Reading a nanobody interface on the ribonuclease P protein

The target is the protein component of ribonuclease P from Acidobacteriota, part of the enzyme that trims the 5′ end of precursor tRNA. The site spans strand residues, neighbouring loops and parts of helices. All structures and outcomes here are computed predictions, with no experiment behind them.

Target sequence: MSLPGVGGRDGNASERSPFPPRLRLTSRRQYQAVYKNGRRTGTMSFTMFGLPNDQGGPRLGITVTRKVGNAVRRNRIKRLFREIFRQNLHQFDAALDLVINAHRGIDTDQFRALESEFLITFRRLARGTRN

Starting nanobody: QVQLQESGGGLVQAGGSLRLSCAKSGRTSSIAVTGWFRQAPGKEREFVAAILGWSGYTNYADSVKGRFTILRDKGMNTAYLQMNSLEPEDTAVYYCAASRAWTFRPEKFVFWGQGTQVTVSS

Modelled complex:
């Protein structure tokens, strides 16, 4: 059964992929399990939480609170992380449920820098030990 | 170097219980996930249960949910598999295994014990 979600094209990239329900966390219970039991690490732009799953691949949840910005900014931040995640699926070799908590100062104009931060942060979580 | 040693296997009647132990030694700080796998005669090795090293979060195969519990002894480097309501289909060699990676993916378990036989008679 497919869950409601992003199924359309964003119109900003030369290649667009839908963000299917199987790649996202969709319930409060799933988010809470990651927050409670997962490992965390962060950058100046965001905190990443990661919890192993049995789903065969990674899933992404994104938390952007009102303290980060208005609805337009929050939606742009969510879209940015979804695109980073989608473009890099082949690099996520640990099946983790990931939650991203965006920080207020995140610079949404710096896609490649954020992409690099995202991947480095994921690799730190996936190792299972400290840096 | 991580070494894993299972114990606690044996013969038990259907409906009974058994507790397996896995002692971990060596560079155990490198272990992120500890798990149990099993292999019945003529079948492929299958995942049974796993536990995360520091948080205690668990994952179970559907066939054992509600009947088996994976546990750990903090500070003793020992994991356990409590098996209740055993069925003849649970008969297998049970292996303790460990992974350095933060994942439940079976292919990432790289440290293995020698196995302990569990036989469930009807």
């Amino acid at each position: 059964m497919s869950l409601p979600g992003v199924g359309g094209r964003d119109g900003n990239a030369s290649e667009r992929s839908p963000f299917p329900p199987r790649l996202r966390l969709t319930s409060r219970r799933q988010y809470q399990a990651v927050y409670k039991n997962g490992r965390r690490t962060g950058t100046m732009s965001f905190t990443m939480f990661g919890l192993p799953n049995d789903q065969g691949g990674p899933r992404l949840g994104i938390t952007v609170t009102r303290k980060v910005g208005n609805a337009v900014r929050r939606n742009r931040i969510k879209r940015l992380f979804r695109e980073i995640f989608r473009q890099n699926l082949h690099q996520f070799d640990a099946a983790l449920d990931l939650v991203i908590n965006a920080h207020r100062g995140i610079d949404t104009d710096q896609f490649r820098a954020l992409e690099s931060e995202f991947l480095i942060t994921f690799r730190r979580l996936a190792r299972g030990t400290r840096n | 170097q991580v070494q894993l040693q299972e114990s606690g296997g044996g013969l038990v009647q259907a409906g009974g219980s058994l507790r397996l132990s896995c002692a971990k030694s060596g560079r155990t700080s490198s272990i992120a996930v500890t798990g149990w796998f099993r292999q019945a005669p003529g079948k492929e090795r299958e995942f049974v249960a796993a536990i995360l090293g520091w948080s205690g979060y668990t994952n179970y195969a559907d066939s054992v949910k509600g009947r088996f519990t994976i546990l750990r002894d903090k500070g003793m480097n020992t994991a356990y598999l409590q098996m209740n309501s055993l069925e003849p289909e649970d008969t297998a060699v049970y292996y303790c295994a460990a992974s350095r990676a933060w994942t439940f993916r079976p292919e990432k378990f790289v440290f293995w014990g020698q196995g302990t036989q569990v036989t469930v008679s009807s």

Numbering is sequential along each chain and follows no antibody scheme. At the start, the binder's CDR1 touches target Gly128, and CDR2 lies against target Asn37 to Arg39, Leu51, Pro52 and Asp54. CDR3 reaches target Arg39, Pro52, Asp93 to Leu96 and Ala126, among others. Every mutation is in the binder, and each step is compared with the parent, the best design so far.

1. Ser55 to Asn, in CDR2, is inferior by the score. Both side chains hydrogen bond to the backbone of target Asn37, but only serine also packs against that residue. The larger amide probably fits less snugly.

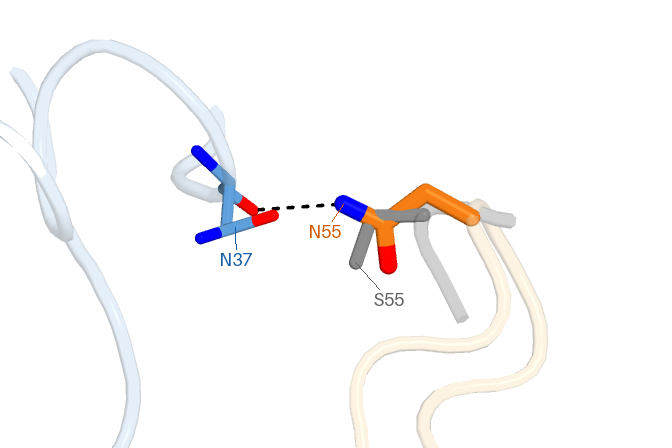
Ser55 to Asn beside target Asn37, with the old side chain gray, the new one orange and target residues blue. The close-ups each come from a single predicted structure, whose polar contacts are dashed; the text counts only contacts that most of the models share.

2. Leu52 to Phe, in CDR2, is far inferior. Leucine rests on target Pro52, a nonpolar pairing, whereas the variant has no reliable modelled pose. A rigid aromatic ring may be too bulky here.

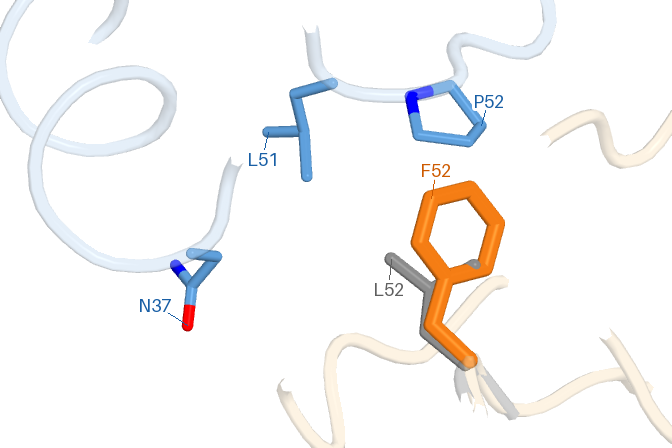
Leu52 to Phe, laid onto the parent's pose, near target Asn37, Leu51 and Pro52.

3. Leu52 to Ile also scores as far inferior. The leucine contact with target Pro52 gives way to an uncertain pose. Isoleucine has the same volume but branches closer to the backbone, which suggests that shape matters.

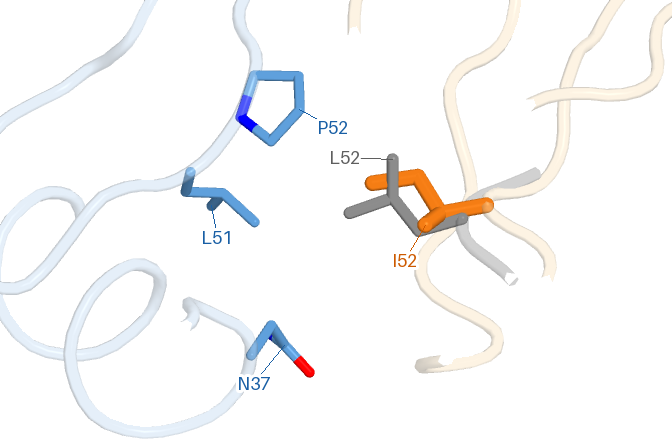
Leu52 to Ile with target Asn37, Leu51 and Pro52.

4. With Tyr57 to Leu, in CDR2, the design is far inferior to the parent. Tyrosine lies against target Asn37 and Leu51, and the leucine variant cannot be placed with confidence. A flat ring may span these residues better than a small branched chain.

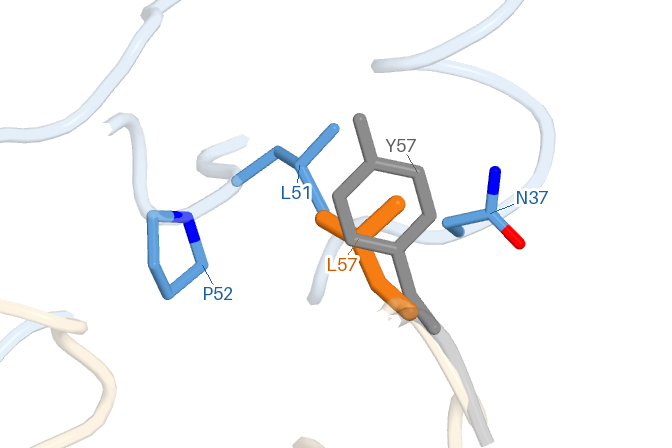
Tyr57 to Leu, overlaid on the parent's pose, with target Asn37, Leu51 and Pro52.

5. Ala32 to Asn in CDR1, Trp54 to Phe in CDR2 and Arg105 to Gln in CDR3 are together superior by the score. Asn32 keeps alanine's contact with target Gly128 and adds a hydrogen bond to its backbone. Phe54 stays on target Arg39 but leaves Gly38. Gln105 still touches target Ala95, while giving up arginine's packing on Asp93 and its bonds to the Gly56 and Asp93 backbones. Binder Thr103 also slips off target Ala94. This step cannot assign credit to any one mutation, and all three enter the parent.

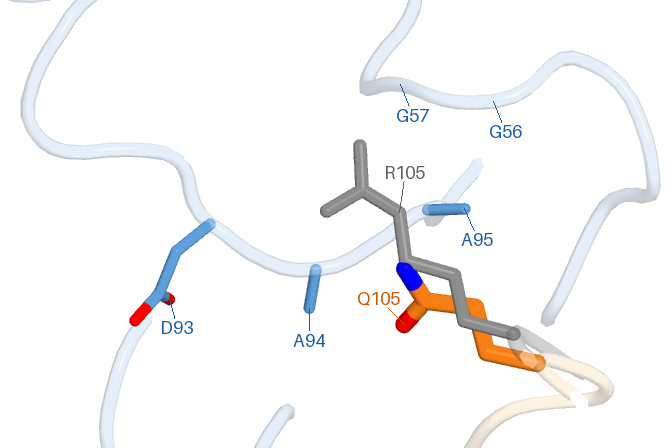
Arg105 to Gln with target Gly56, Gly57, Asp93, Ala94 and Ala95.

6. Phe104 to Ile, in CDR3, proves far inferior. The phenyl ring sits against target Pro52 and Asn53, and no dependable pose emerges without it. Aromatic faces stack well on proline, which isoleucine probably cannot imitate.

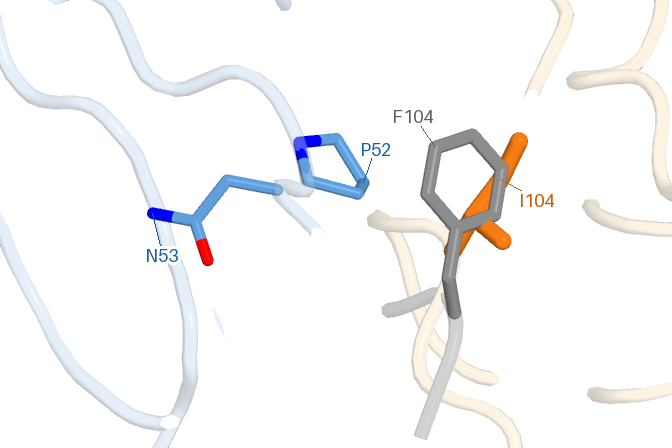
Phe104 to Ile, placed on the parent's pose, beside target Pro52 and Asn53.

7. Ala101 to Ile, in CDR3, is superior and is carried forward. Alanine only grazes target Ala126 and Arg127, while isoleucine packs against Arg127, plausibly using the nonpolar stem of that arginine. Binder Lys108 gains a hydrogen bond to the target Asp93 backbone. The design improves even though binder Phe54, Trp102 and Phe104 lose touch with target Arg39, Gly38 and Asn53, respectively.

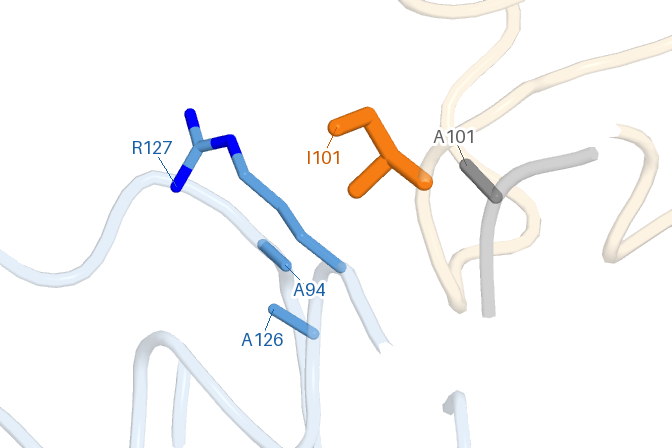
Ala101 to Ile with target Ala94, Ala126 and Arg127.

8. Combining Asn32 to Ala, Trp102 to Leu in CDR3 and Gln105 to Arg gives a far inferior design. In the parent, Asn32 hydrogen bonds to target Arg39 and the Gly128 backbone. Trp102 lies among target Arg39, Pro52, Leu96 and Ala126, and Gln105 contacts target Ala94 and Ala95. The variant's pose is uncertain, and the loss cannot be traced to a single mutation.

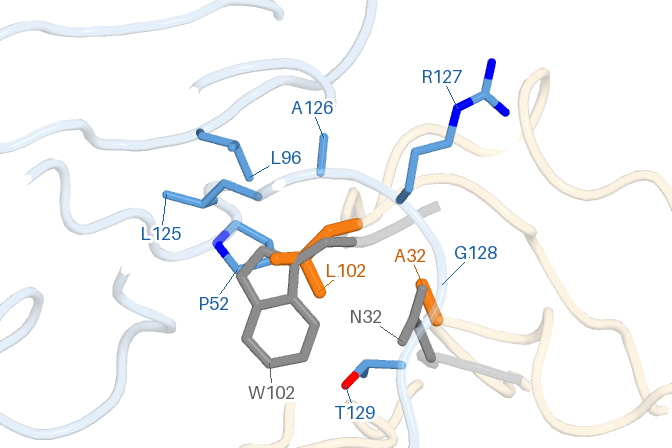
Trp102 to Leu and Asn32 to Ala with target Pro52, Leu96 and Leu125 to Thr129.

9. Leu52 to Ser is far inferior by the score. No trustworthy pose results, and a short polar side chain presumably cannot cover target Pro52 as leucine does.

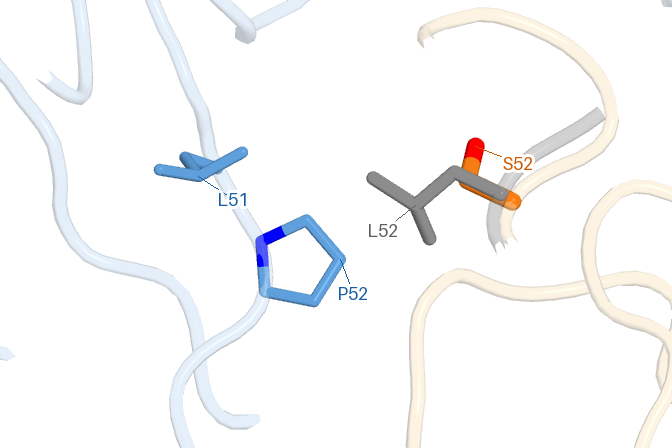
Leu52 to Ser, set onto the parent's pose, near target Leu51 and Pro52.

10. Tyr57 to Lys comes out far inferior. The ring that packs on target Asn37 and Leu51 is gone, and the complex is not confidently modelled. Lysine, like leucine, lacks a broad flat face, and it also brings charge beside a nonpolar residue.

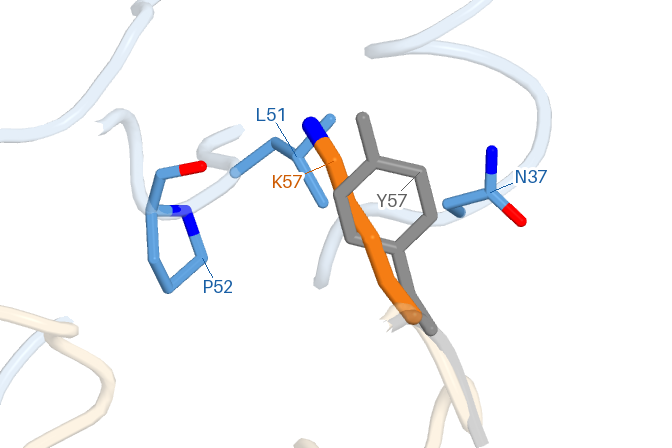
Tyr57 to Lys, laid onto the parent's pose, with target Asn37, Leu51 and Pro52.

11. Leu52 to Ile, now on the updated parent, is again far inferior. This time isoleucine does pack on target Pro52, and binder Asn32 gains a hydrogen bond to the target Arg127 backbone. These contacts do not explain the drop.

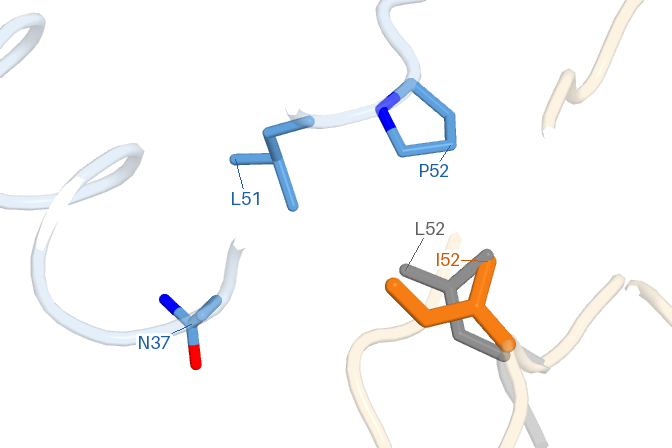
Leu52 to Ile beside target Asn37, Leu51 and Pro52.

12. Trp102 to Leu on its own is superior, and it joins the parent. Leucine keeps the packing on target Arg39, Pro52, Leu96 and Ala126, along with the backbone-to-backbone hydrogen bond to Ala126. Tryptophan's bond to the target Gly50 backbone is lost, as is the contact of binder Gln105 with target Ala94. Meanwhile binder Phe54 settles onto target Gly38 and Arg39, perhaps because the smaller side chain lets the loops seat better. The loss in step 8 therefore seems to involve one or both of the other mutations.

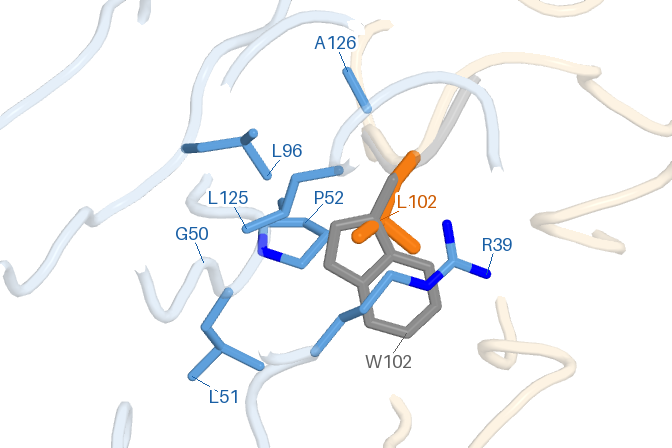
Trp102 to Leu among target Arg39, Gly50, Leu51, Pro52, Leu96, Leu125 and Ala126.

13. Reverting Phe54 to Trp is inferior by the score. Either ring packs on target Gly38 and Arg39, so the contacts leave the difference unexplained. In this parent, the smaller ring is preferred.

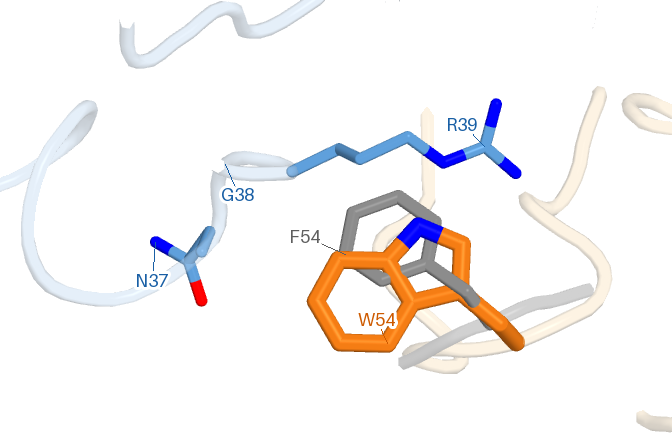
Phe54 to Trp with target Asn37, Gly38 and Arg39.

14. Leu52 to Ile, Tyr57 to Pro and, in CDR3, Thr103 to Ile make a far inferior combination. The original residues pack on target Pro52, on Asn37 and Leu51, and on Ala94, respectively, but the variant finds no convincing pose. Ile52 is already costly alone, so we learn little about the other two.

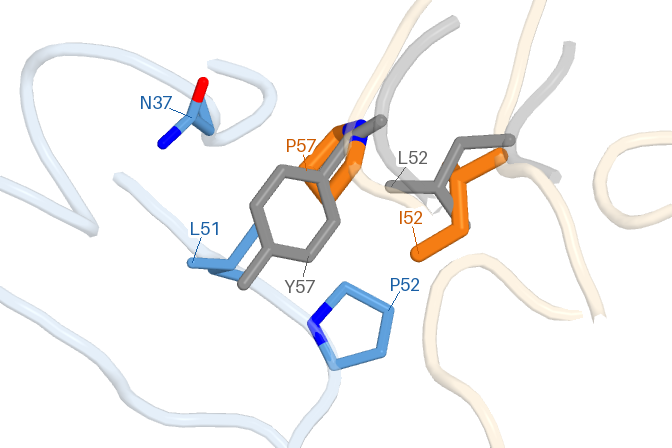
Tyr57 to Pro and Leu52 to Ile, overlaid on the parent's pose, with target Asn37, Leu51 and Pro52.

15. For Asn32 to Tyr, the score is far inferior. Tyrosine keeps a hydrogen bond to target Arg39, packs on Arg39, Arg127 and Gly128, and bonds to the Gly128 and Thr129 backbones. Binder Ser55 also regains its contacts with target Asn37. None of this accounts for the result, a reminder that more contacts need not mean stronger predicted binding.

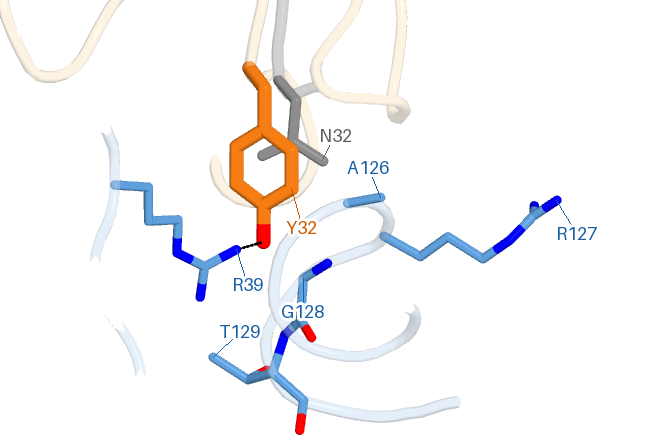
Asn32 to Tyr with target Arg39 and Ala126 to Thr129.

16. Gln105 to Arg alone is far inferior. Both residues pack on target Ala95, but only glutamine hydrogen bonds to its backbone, a role that passes to binder Thr103. Binder Lys108 trades its bond to the target Asp93 backbone for simple packing. The shorter, neutral amide seems to suit this loop better, despite the nearby aspartate.

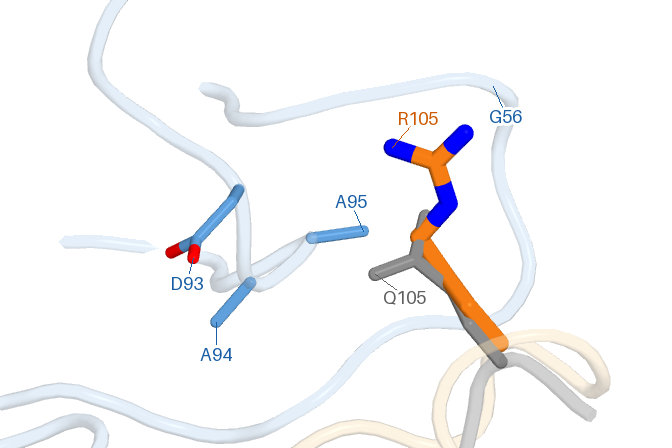
Gln105 to Arg with target Gly56, Asp93, Ala94 and Ala95.

17. Phe54 to Leu, Ile101 to Lys and Phe104 to Tyr are jointly far inferior. In the parent these positions pack on target Gly38 and Arg39, on Ala94 and Arg127, and on Pro52, respectively. The variant has no reliable pose. Lysine may be repelled by target Arg127, but no mutation is isolated here.

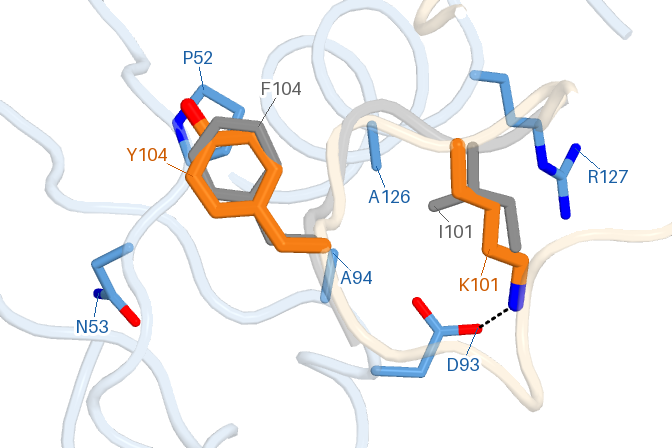
Ile101 to Lys and Phe104 to Tyr with target Pro52, Asn53, Asp93, Ala94, Ala126 and Arg127.

18. Tyr57 to Lys, repeated on the current parent, remains far inferior. Once more the pose becomes uncertain without the ring on target Asn37 and Leu51, so the improvements elsewhere apparently cannot compensate.

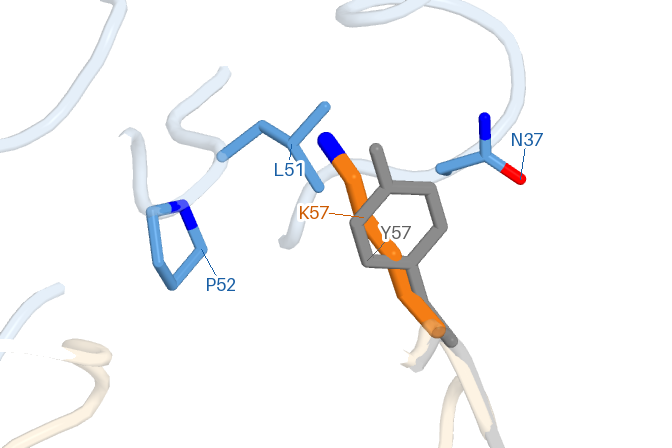
Tyr57 to Lys, placed on the parent's pose, near target Asn37, Leu51 and Pro52.

The best design is the one from step 12, which differs from the start by Asn32, Phe54, Ile101, Leu102 and Gln105. It is far superior to the start by the score, and its interface is predicted with confidence.

Final nanobody: QVQLQESGGGLVQAGGSLRLSCAKSGRTSSINVTGWFRQAPGKEREFVAAILGFSGYTNYADSVKGRFTILRDKGMNTAYLQMNSLEPEDTAVYYCAASRILTFQPEKFVFWGQGTQVTVSS

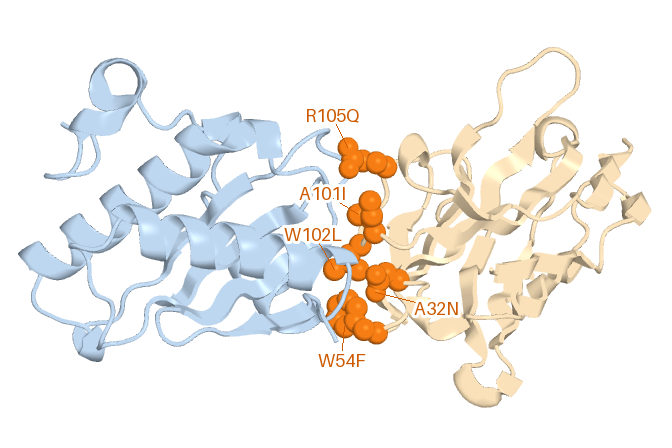
The whole final complex, with the target pale blue, the binder pale orange and side chains that differ from the start as orange spheres.

The predictions favor a closely fitted nonpolar core around target Pro52, formed by binder Leu52, Leu102 and Phe104. Binder Leu102 also reaches target Arg39 and Leu96 and pairs its backbone with Ala126. Around this core, they favor binder Tyr57 across target Asn37 and Leu51, Phe54 on target Gly38 and Arg39, and Ile101 against target Ala94 and Arg127. At the polar edges they favor modest, neutral side chains: Ser55 near target Asn37, Asn32 bonding to target Arg39, and Gln105 bonding to the target Ala95 backbone. Binder Thr103 and Lys108 complete the contact with that target loop, though neither is tested alone.

The predictions argue against changing the size or branching of binder Leu52 and against removing the rings at 57 and 104. They also disfavor the larger side chains tried at binder positions 32, 54, 55, 102 and 105, even where these keep or add contacts.